# Sequence changes in a minibinder against a HEPN domain protein

Our target was a SAV-6107-like HEPN domain-containing protein from Actinomycetes, possibly just one domain of it.

Target sequence: MSATELLRHAQRIVKQSRADGLSSRMAAFLARQALEEIIELRCAGVGAPAPWANTRSQLVVLRSLDTEEAADGAAIAWNRLSAACHVHAFELQPSAAEIEYLCGVVESLLPDSVPP

The site lay mostly on helices and mixed hydrophobic side chains with arginines and histidines. Facing it was a 66-residue minibinder.

Starting sequence: MSKEEVAELYLKVLEKIVGKKTPKLKELAELLAESFGESEEAVKDMLKLMNTKSFKDFIKDYLAEN

The two are predicted to dock like this:
């Protein structure tokens, strides 16, 4: 399933939200999966493919080699989506609006071309 | 397959992943069946996703936190 397909499913789930925490957490998970693929693609796009590395290491690569805007956006979105995935049932649940916003950030990070 | 059959299939896979039965897994299975749909392609994509380490870790963390 491609990053674009993952994002489409995440956006569909959050727009159909029943104001419950399960829907928001699932949407956040799907968006984070899309973002992790995008981060890997961007590493390859800047000449430093690192498919064996974890996301934090790939974000360090982007910090060094991608634009400041892309590296900051990826890091912030990944951390916020990760937090949304781990929200406990007794905590304040992430809003549908926040997940929709983060999905938009993730979509903006798609590279213009996808290297093999 | 009907939505009910798809949800039951997902429930069985989820129960195998976590090694137990809980009402939360049934709720999740129903959400996934409703959200992704019941076409052969949708079911195949969801089963492939469920087989990933990241999805399995997400589900285990979700249940452990509740």
């Amino acid at each position: 399933m491609s990053a674009t397909e993952l994002l489409r499913h995440a956006q569909r789930i959050v727009k159909q939200s029943r104001a419950d925490g399960l829907s928001s957490r699932m949407a956040a998970f799907l968006a984070r999966q899309a973002l992790e693929e995008i981060i890997e693609l961007r590493c390859a796009g800047v000449g430093a493919p690192a498919p064996w590395a974890n996301t934090r290491s790939q974000l360090v690569v982007l910090r060094s080699l991608d634009t400041e805007e892309a590296a900051d956006g990826a890091a912030i979105a990944w951390n916020r989506l990760s937090a949304a995935c781990h929200v406990h049932a007794f905590e304040l649940q992430p809003s549908a609006a926040e997940i929709e916003y983060l999905c938009g950030v993730v979509e903006s990070l798609l590279p213009d071309s996808v290297p093999p | 397959m009907s939505k009910e059959e798809v949800a039951e299939l997902y429930l069985k896979v989820l129960e195998k992943i976590v090694g137990k039965k809980t009402p939360k897994l049934k709720e999740l299975a129903e959400l996934l069946a409703e959200s992704f749909g019941e076409s052969e392609e949708a079911v195949k994509d969801m089963l492939k996703l469920m087989n990933t380490k990241s999805f399995k870790d997400f589900i285990k963390d979700y249940l452990a936190e509740n």

Every structure here was computed, and the effect of each mutation was inferred from those predictions, with nothing measured. Each trial was compared with the best design up to that point, which we'll call the parent sequence.

## Trial 1: F to G at position 58 and Y to W at position 62

We began with two mutations in the binder's fourth helix. F58 rested against target R25, M26, F29 and C85, and Y62 against target L22 and R25. With glycine and tryptophan there, predicted affinity was far lower, and the binder could not be placed reliably. Losing the phenyl ring was a plausible cause, but the two effects were not separated.

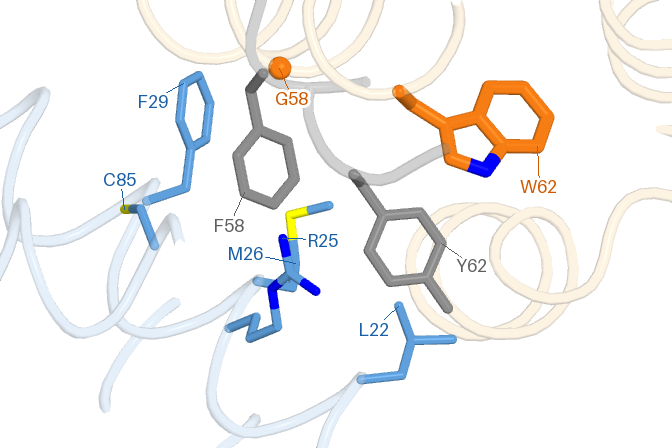
F to G at position 58 and Y to W at position 62, overlaid on the parent pose, with old side chains gray, new ones orange, and target L22, R25, M26, F29 and C85 blue. Only one of the repeated predictions is pictured each time, with dashes for its possible hydrogen bonds; the description keeps to bonds found in a majority of the models.

## Trial 2: S to G at position 54

Binder S54, which only grazed target F29 and Q33, became glycine. The variant was predicted to bind far more weakly, and its position on the target was uncertain. Glycine's flexibility may have loosened the fourth helix.

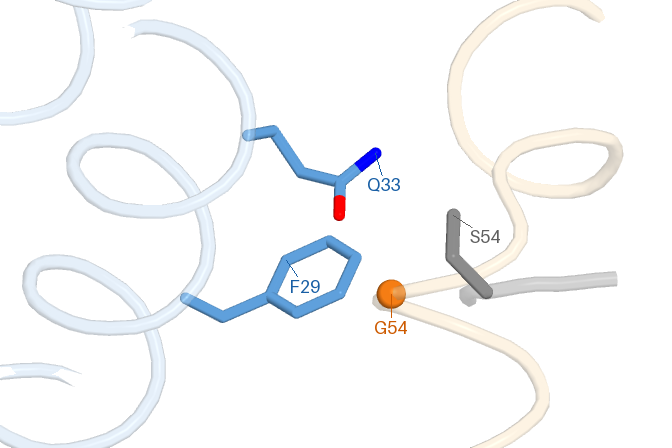
S to G at position 54, overlaid on the parent pose beside target F29 and Q33.

## Trial 3: S to K at position 35

In the binder's second helix, lysine replaced S35, which lay against target I13. Predicted affinity fell sharply, and no dependable arrangement emerged. A positive side chain may have been unwelcome so near target R12.

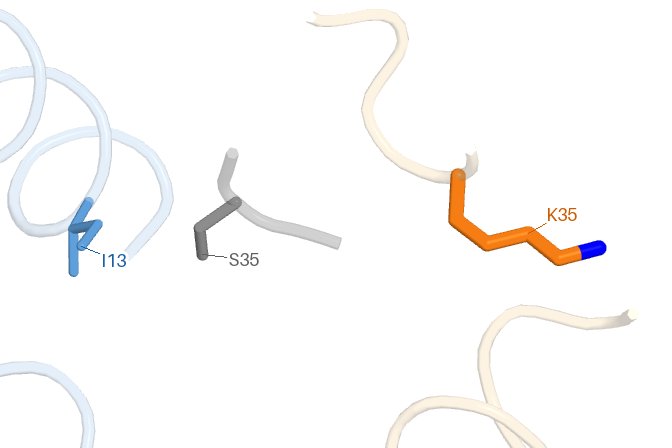
S to K at position 35, overlaid on the parent pose beside target I13.

## Trial 4: I to A at position 59

Binder I59, in the fourth helix, had no persistent contact with the target. Shortening it to alanine gave higher predicted affinity, and the mutation was carried forward. Alanine made no lasting contact either, so any benefit was presumably indirect, perhaps through its preference for helices.

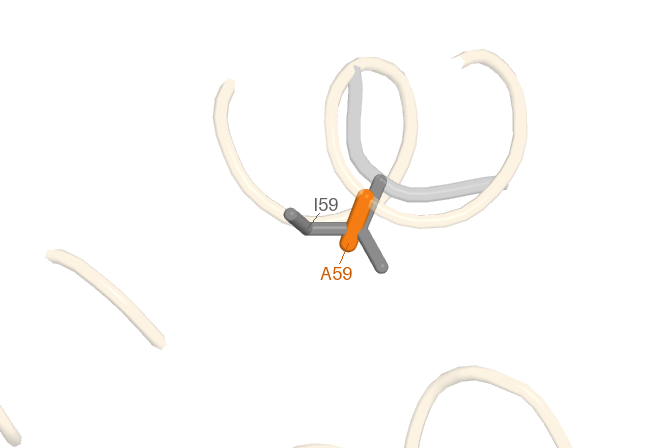
I to A at position 59, with no target residue close enough to draw.

## Trial 5: Y to F at position 10

This mutation removed the hydroxyl from binder Y10, a first-helix residue without a regular target partner. The result was much lower predicted affinity and no trustworthy placement. The contacts did not explain it.

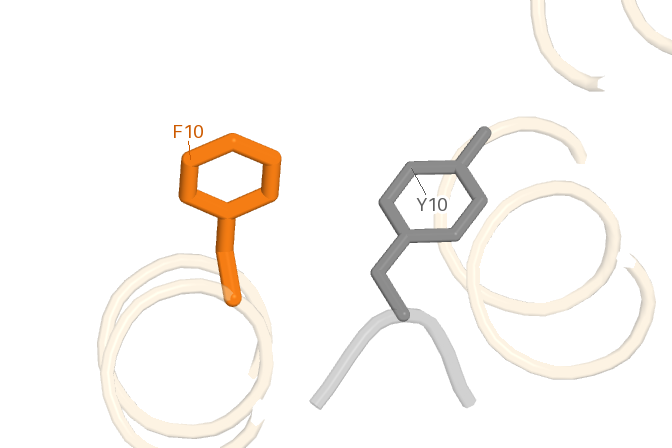
Y to F at position 10, overlaid on the parent pose, with no target residue nearby.

## Trial 6: F to Q at position 36

Binder F36, nestled against target M1, H9 and L30, became glutamine. This design was predicted to bind much more weakly and had no well-defined position. A polar amide was probably a poor substitute for the ring on this largely nonpolar patch.

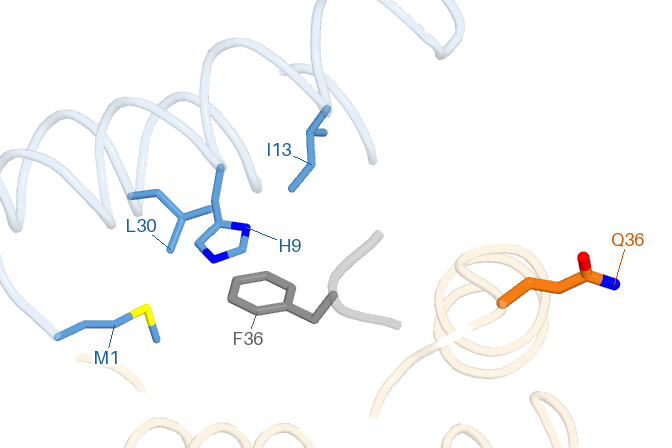
F to Q at position 36, overlaid on the parent pose beside target M1, H9, I13 and L30.

## Trial 7: F to L at position 36

Next, leucine replaced the same ring against target M1, H9 and L30. Predicted affinity was again far below that of the parent sequence, and the placement was unreliable. Hydrophobicity alone apparently did not suffice, suggesting that the ring's size or flatness mattered.

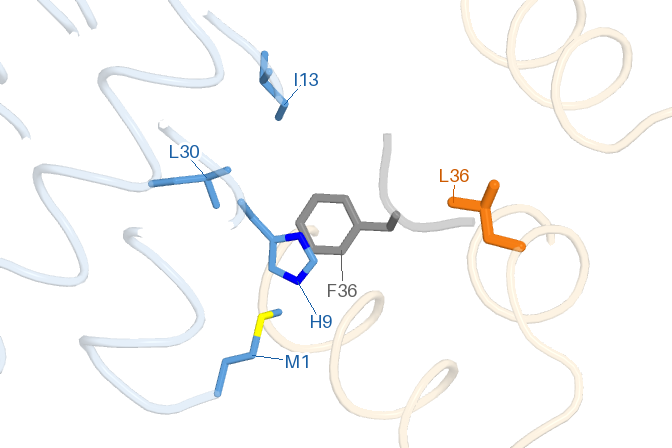
F to L at position 36, overlaid on the parent pose beside target M1, H9, I13 and L30.

## Trial 8: F to Y at position 58

Binder F58, now touching target R25, M26 and F29, received a hydroxyl. Predicted affinity was lower. Tyrosine kept the contacts with M26 and F29 but lost R25. Binder S54 traded target F29 for a hydrogen bond to Q33, and binder E65 hydrogen-bonded to the backbone of target A89. The hydroxyl may have fitted poorly and shifted the helix.

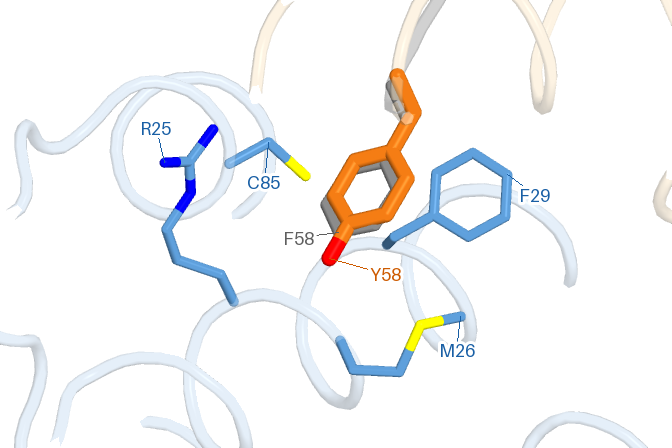
F to Y at position 58, with target R25, M26, F29 and C85.

## Trial 9: G to A at position 37

Alanine replaced binder G37, which had no consistent target contact. The variant was predicted to bind more tightly and became the parent sequence. Alanine itself stayed off the target, but binder E27 gained packing with target R18 and a hydrogen bond to the backbone of target A19. Binder E30 also formed a salt bridge with R18. A firmer second helix may have positioned these glutamates better.

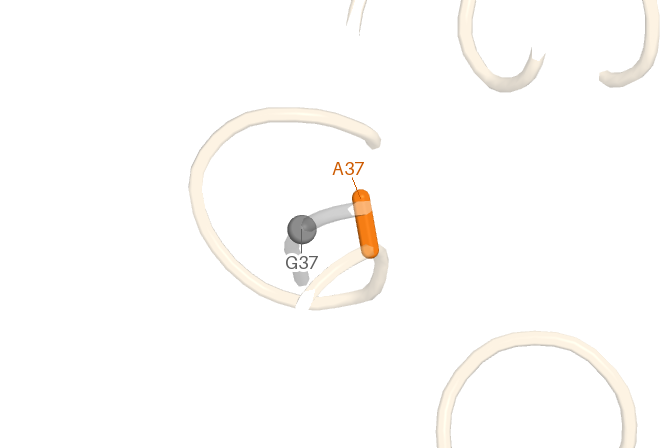
G to A at position 37, with no target residue close enough to draw.

## Trial 10: Y to F at position 10 and E to Q at position 41

Here two binder mutations came together. Y10, still without a target partner, became phenylalanine, while E41, near the like charge of target E5, became glutamine. Predicted affinity rose, and both were kept.

Neither new residue touched the target consistently. Binder E65 gained contact with target H88, and binder S35 lost a backbone hydrogen bond to target H9. Relief of repulsion may have helped, but glutamine was never tried alone. Phenylalanine had fared badly in an earlier parent sequence, so context seemed to matter.

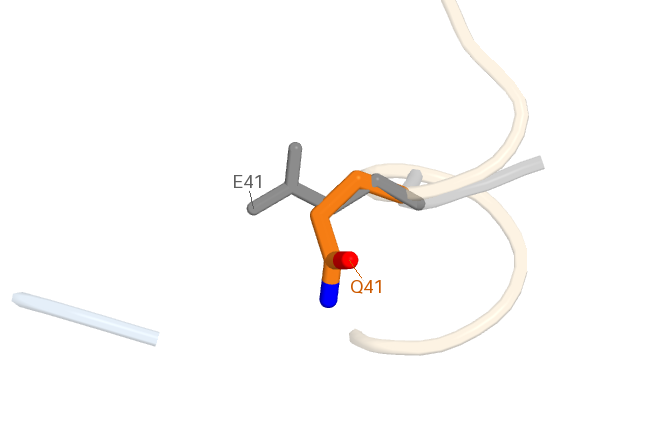
E to Q at position 41, with no target residue close enough to draw.

## Trial 11: E to N at position 34 and E to D at position 65

Binder E34 leaned on target Q16, while binder E65 formed a salt bridge with target R25 and touched H88. Shortening them to asparagine and aspartate left predicted affinity about the same, and neither was kept. N34 hydrogen-bonded to target Q16, and D65 to target H88. These bonds may have offset the lost salt bridge and reduced packing on target L22.

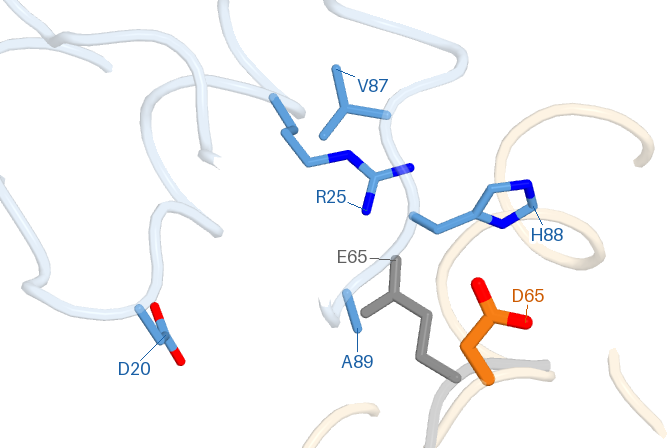
E to D at position 65, with target D20, R25, V87, H88 and A89.

## Trial 12: E to D at position 30 and S to W at position 35

Binder E30 paired with target R18. Binder S35 hydrogen-bonded to target H9, made a backbone hydrogen bond to R12 and touched I13. With aspartate and tryptophan, the design was predicted to bind far more weakly.

D30 lost the salt bridge. W35 lay against target R12 and I13, keeping the backbone bond but losing the bond to H9, and binder L31 lost target I13 and Q16. Shorter reach, added bulk or both could have been responsible.

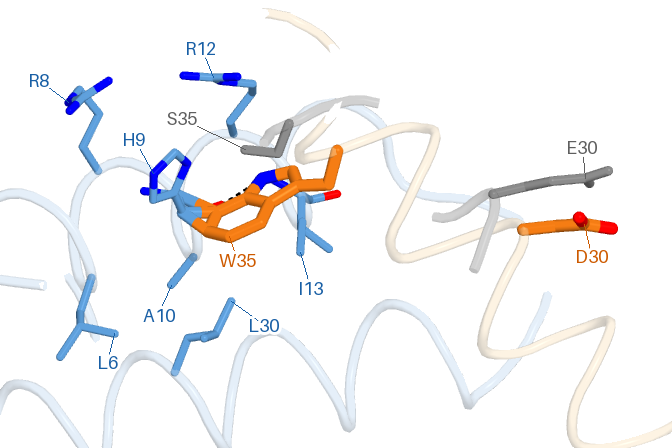
S to W at position 35 and E to D at position 30, with target residues including H9, R12 and I13.

## Trial 13: S to E at position 35 and K to E at position 48

Glutamate replaced both binder S35, beside target H9, R12 and I13, and binder K48, which had no stable target contact. Predicted affinity was essentially unchanged, so the parent sequence stayed. E35 kept the hydrogen bond to H9 and added a salt bridge with R12. That gain may have been cancelled by lost packing elsewhere, including binder F36 on target L30.

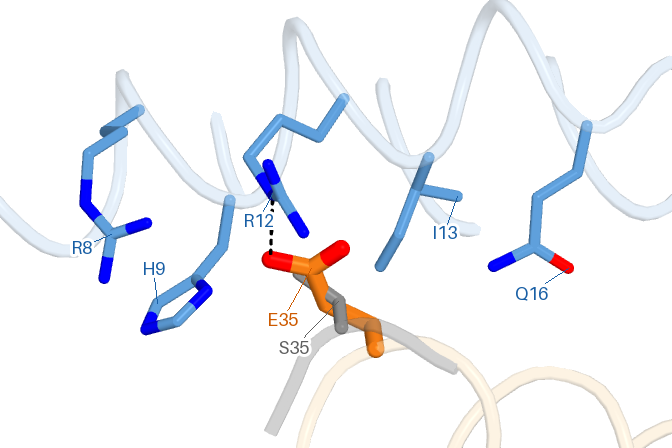
S to E at position 35, with target R8, H9, R12, I13 and Q16.

## Trial 14: D to E at position 45

Binder D45 touched target M1 and sat near the negative charge of target E5. Lengthening it to glutamate made no appreciable difference to predicted affinity, and the mutation was set aside. E45 still touched M1, hydrogen-bonded to its backbone and avoided E5. A bond to a potentially mobile chain end may have been worth little.

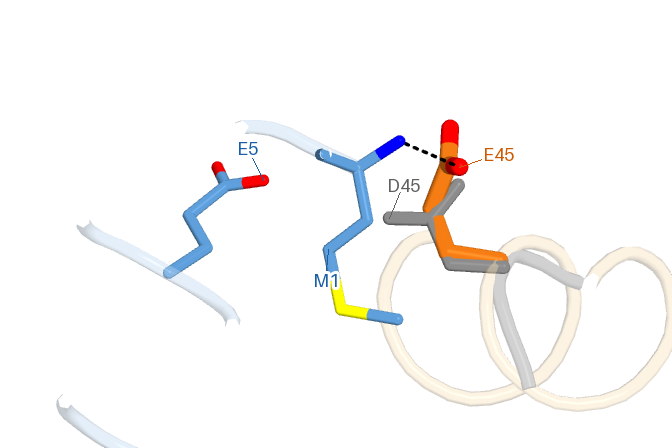
D to E at position 45, with target M1 and E5.

## Trial 15: F to L at position 55

Binder F55, lying across target M26 and F29, became leucine. The variant was predicted to bind about as tightly as the parent sequence and was not adopted. Leucine retained only F29, and binder E65 lost target H88. The ring seemed dispensable, perhaps because other binder residues covered M26.

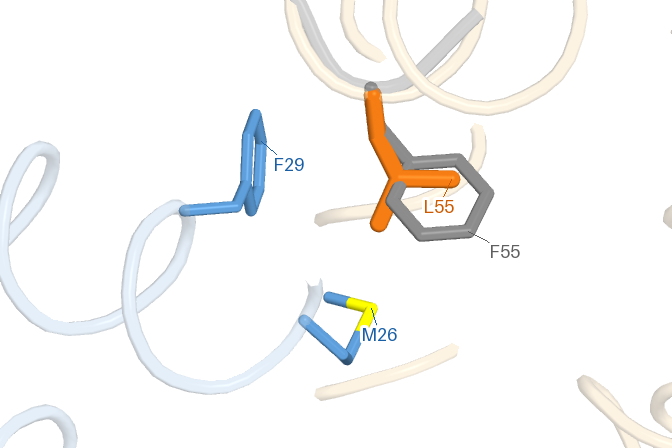
F to L at position 55, with target M26 and F29.

## Trial 16: S to W at position 54

Tryptophan replaced binder S54, which rested against target F29. Predicted affinity dropped steeply. W54 still touched F29, but binder E65 lost its salbridge partner, target R25. Binder E27 lost packing with target R18 and L22 and approached the like charge of D20. The large ring may have tilted the binder.

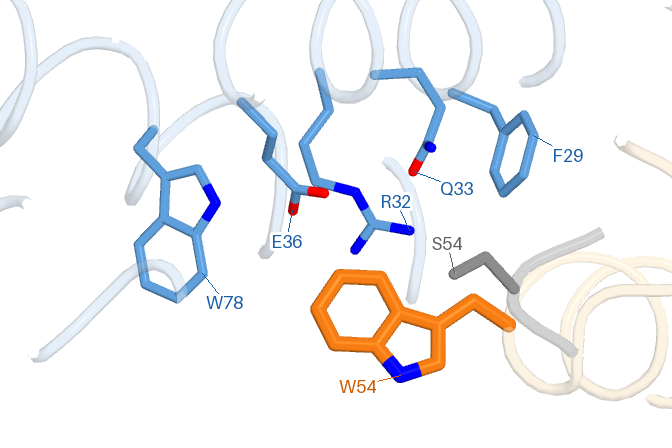
S to W at position 54, with target F29, R32, Q33, E36 and W78.

## Trial 17: S to F at position 54

The same serine beside target F29 became phenylalanine. This variant was predicted to bind more weakly, though the loss was smaller than with tryptophan. F54 kept the contact, but binder L31 lost target M26, and binder E27 again neared target D20. Both rings pointed to limited room here.

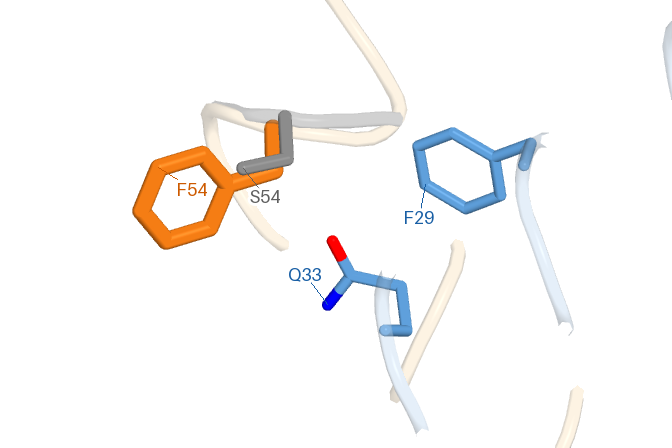
S to F at position 54, with target F29 and Q33.

## The best design and what the predictions favored

The best design came from trial 10, with far higher predicted affinity than the start.

Final sequence: MSKEEVAELFLKVLEKIVGKKTPKLKELAELLAESFAESEQAVKDMLKLMNTKSFKDFAKDYLAEN

It carried Y to F at position 10, G to A at position 37, E to Q at position 41 and I to A at position 59. None of these new side chains held a steady contact with the target.

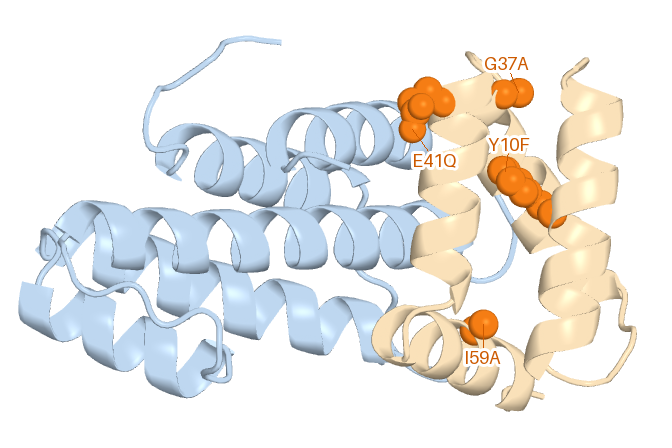
The final complex, with the target pale blue, the binder pale orange and side chains that differ from the start as orange spheres.

So what did this target want? In the modelled interface, binder L28, L31, L32, F36, L49, F55, F58 and Y62 covered a nonpolar surface formed by target M1, I13, L22, M26, F29 and L30. The predictions favored phenylalanine at binder positions 36 and 58, while leucine also served at 55. Around that core, binder glutamates met target arginines: E27 and E30 paired with R18, E38 with R8 and R12, and E65 with R25.

Elsewhere in the binder, the predictions favored alanine at 37 and 59, serine at 54, and a neutral residue at 41, at least alongside F10. Position 35 suited serine and tolerated glutamate in a paired mutation. The changes to avoid were glycine or large rings at 54, lysine at 35, glutamine or leucine at 36, tyrosine at 58, and the combinations of G58 with W62 and D30 with W35.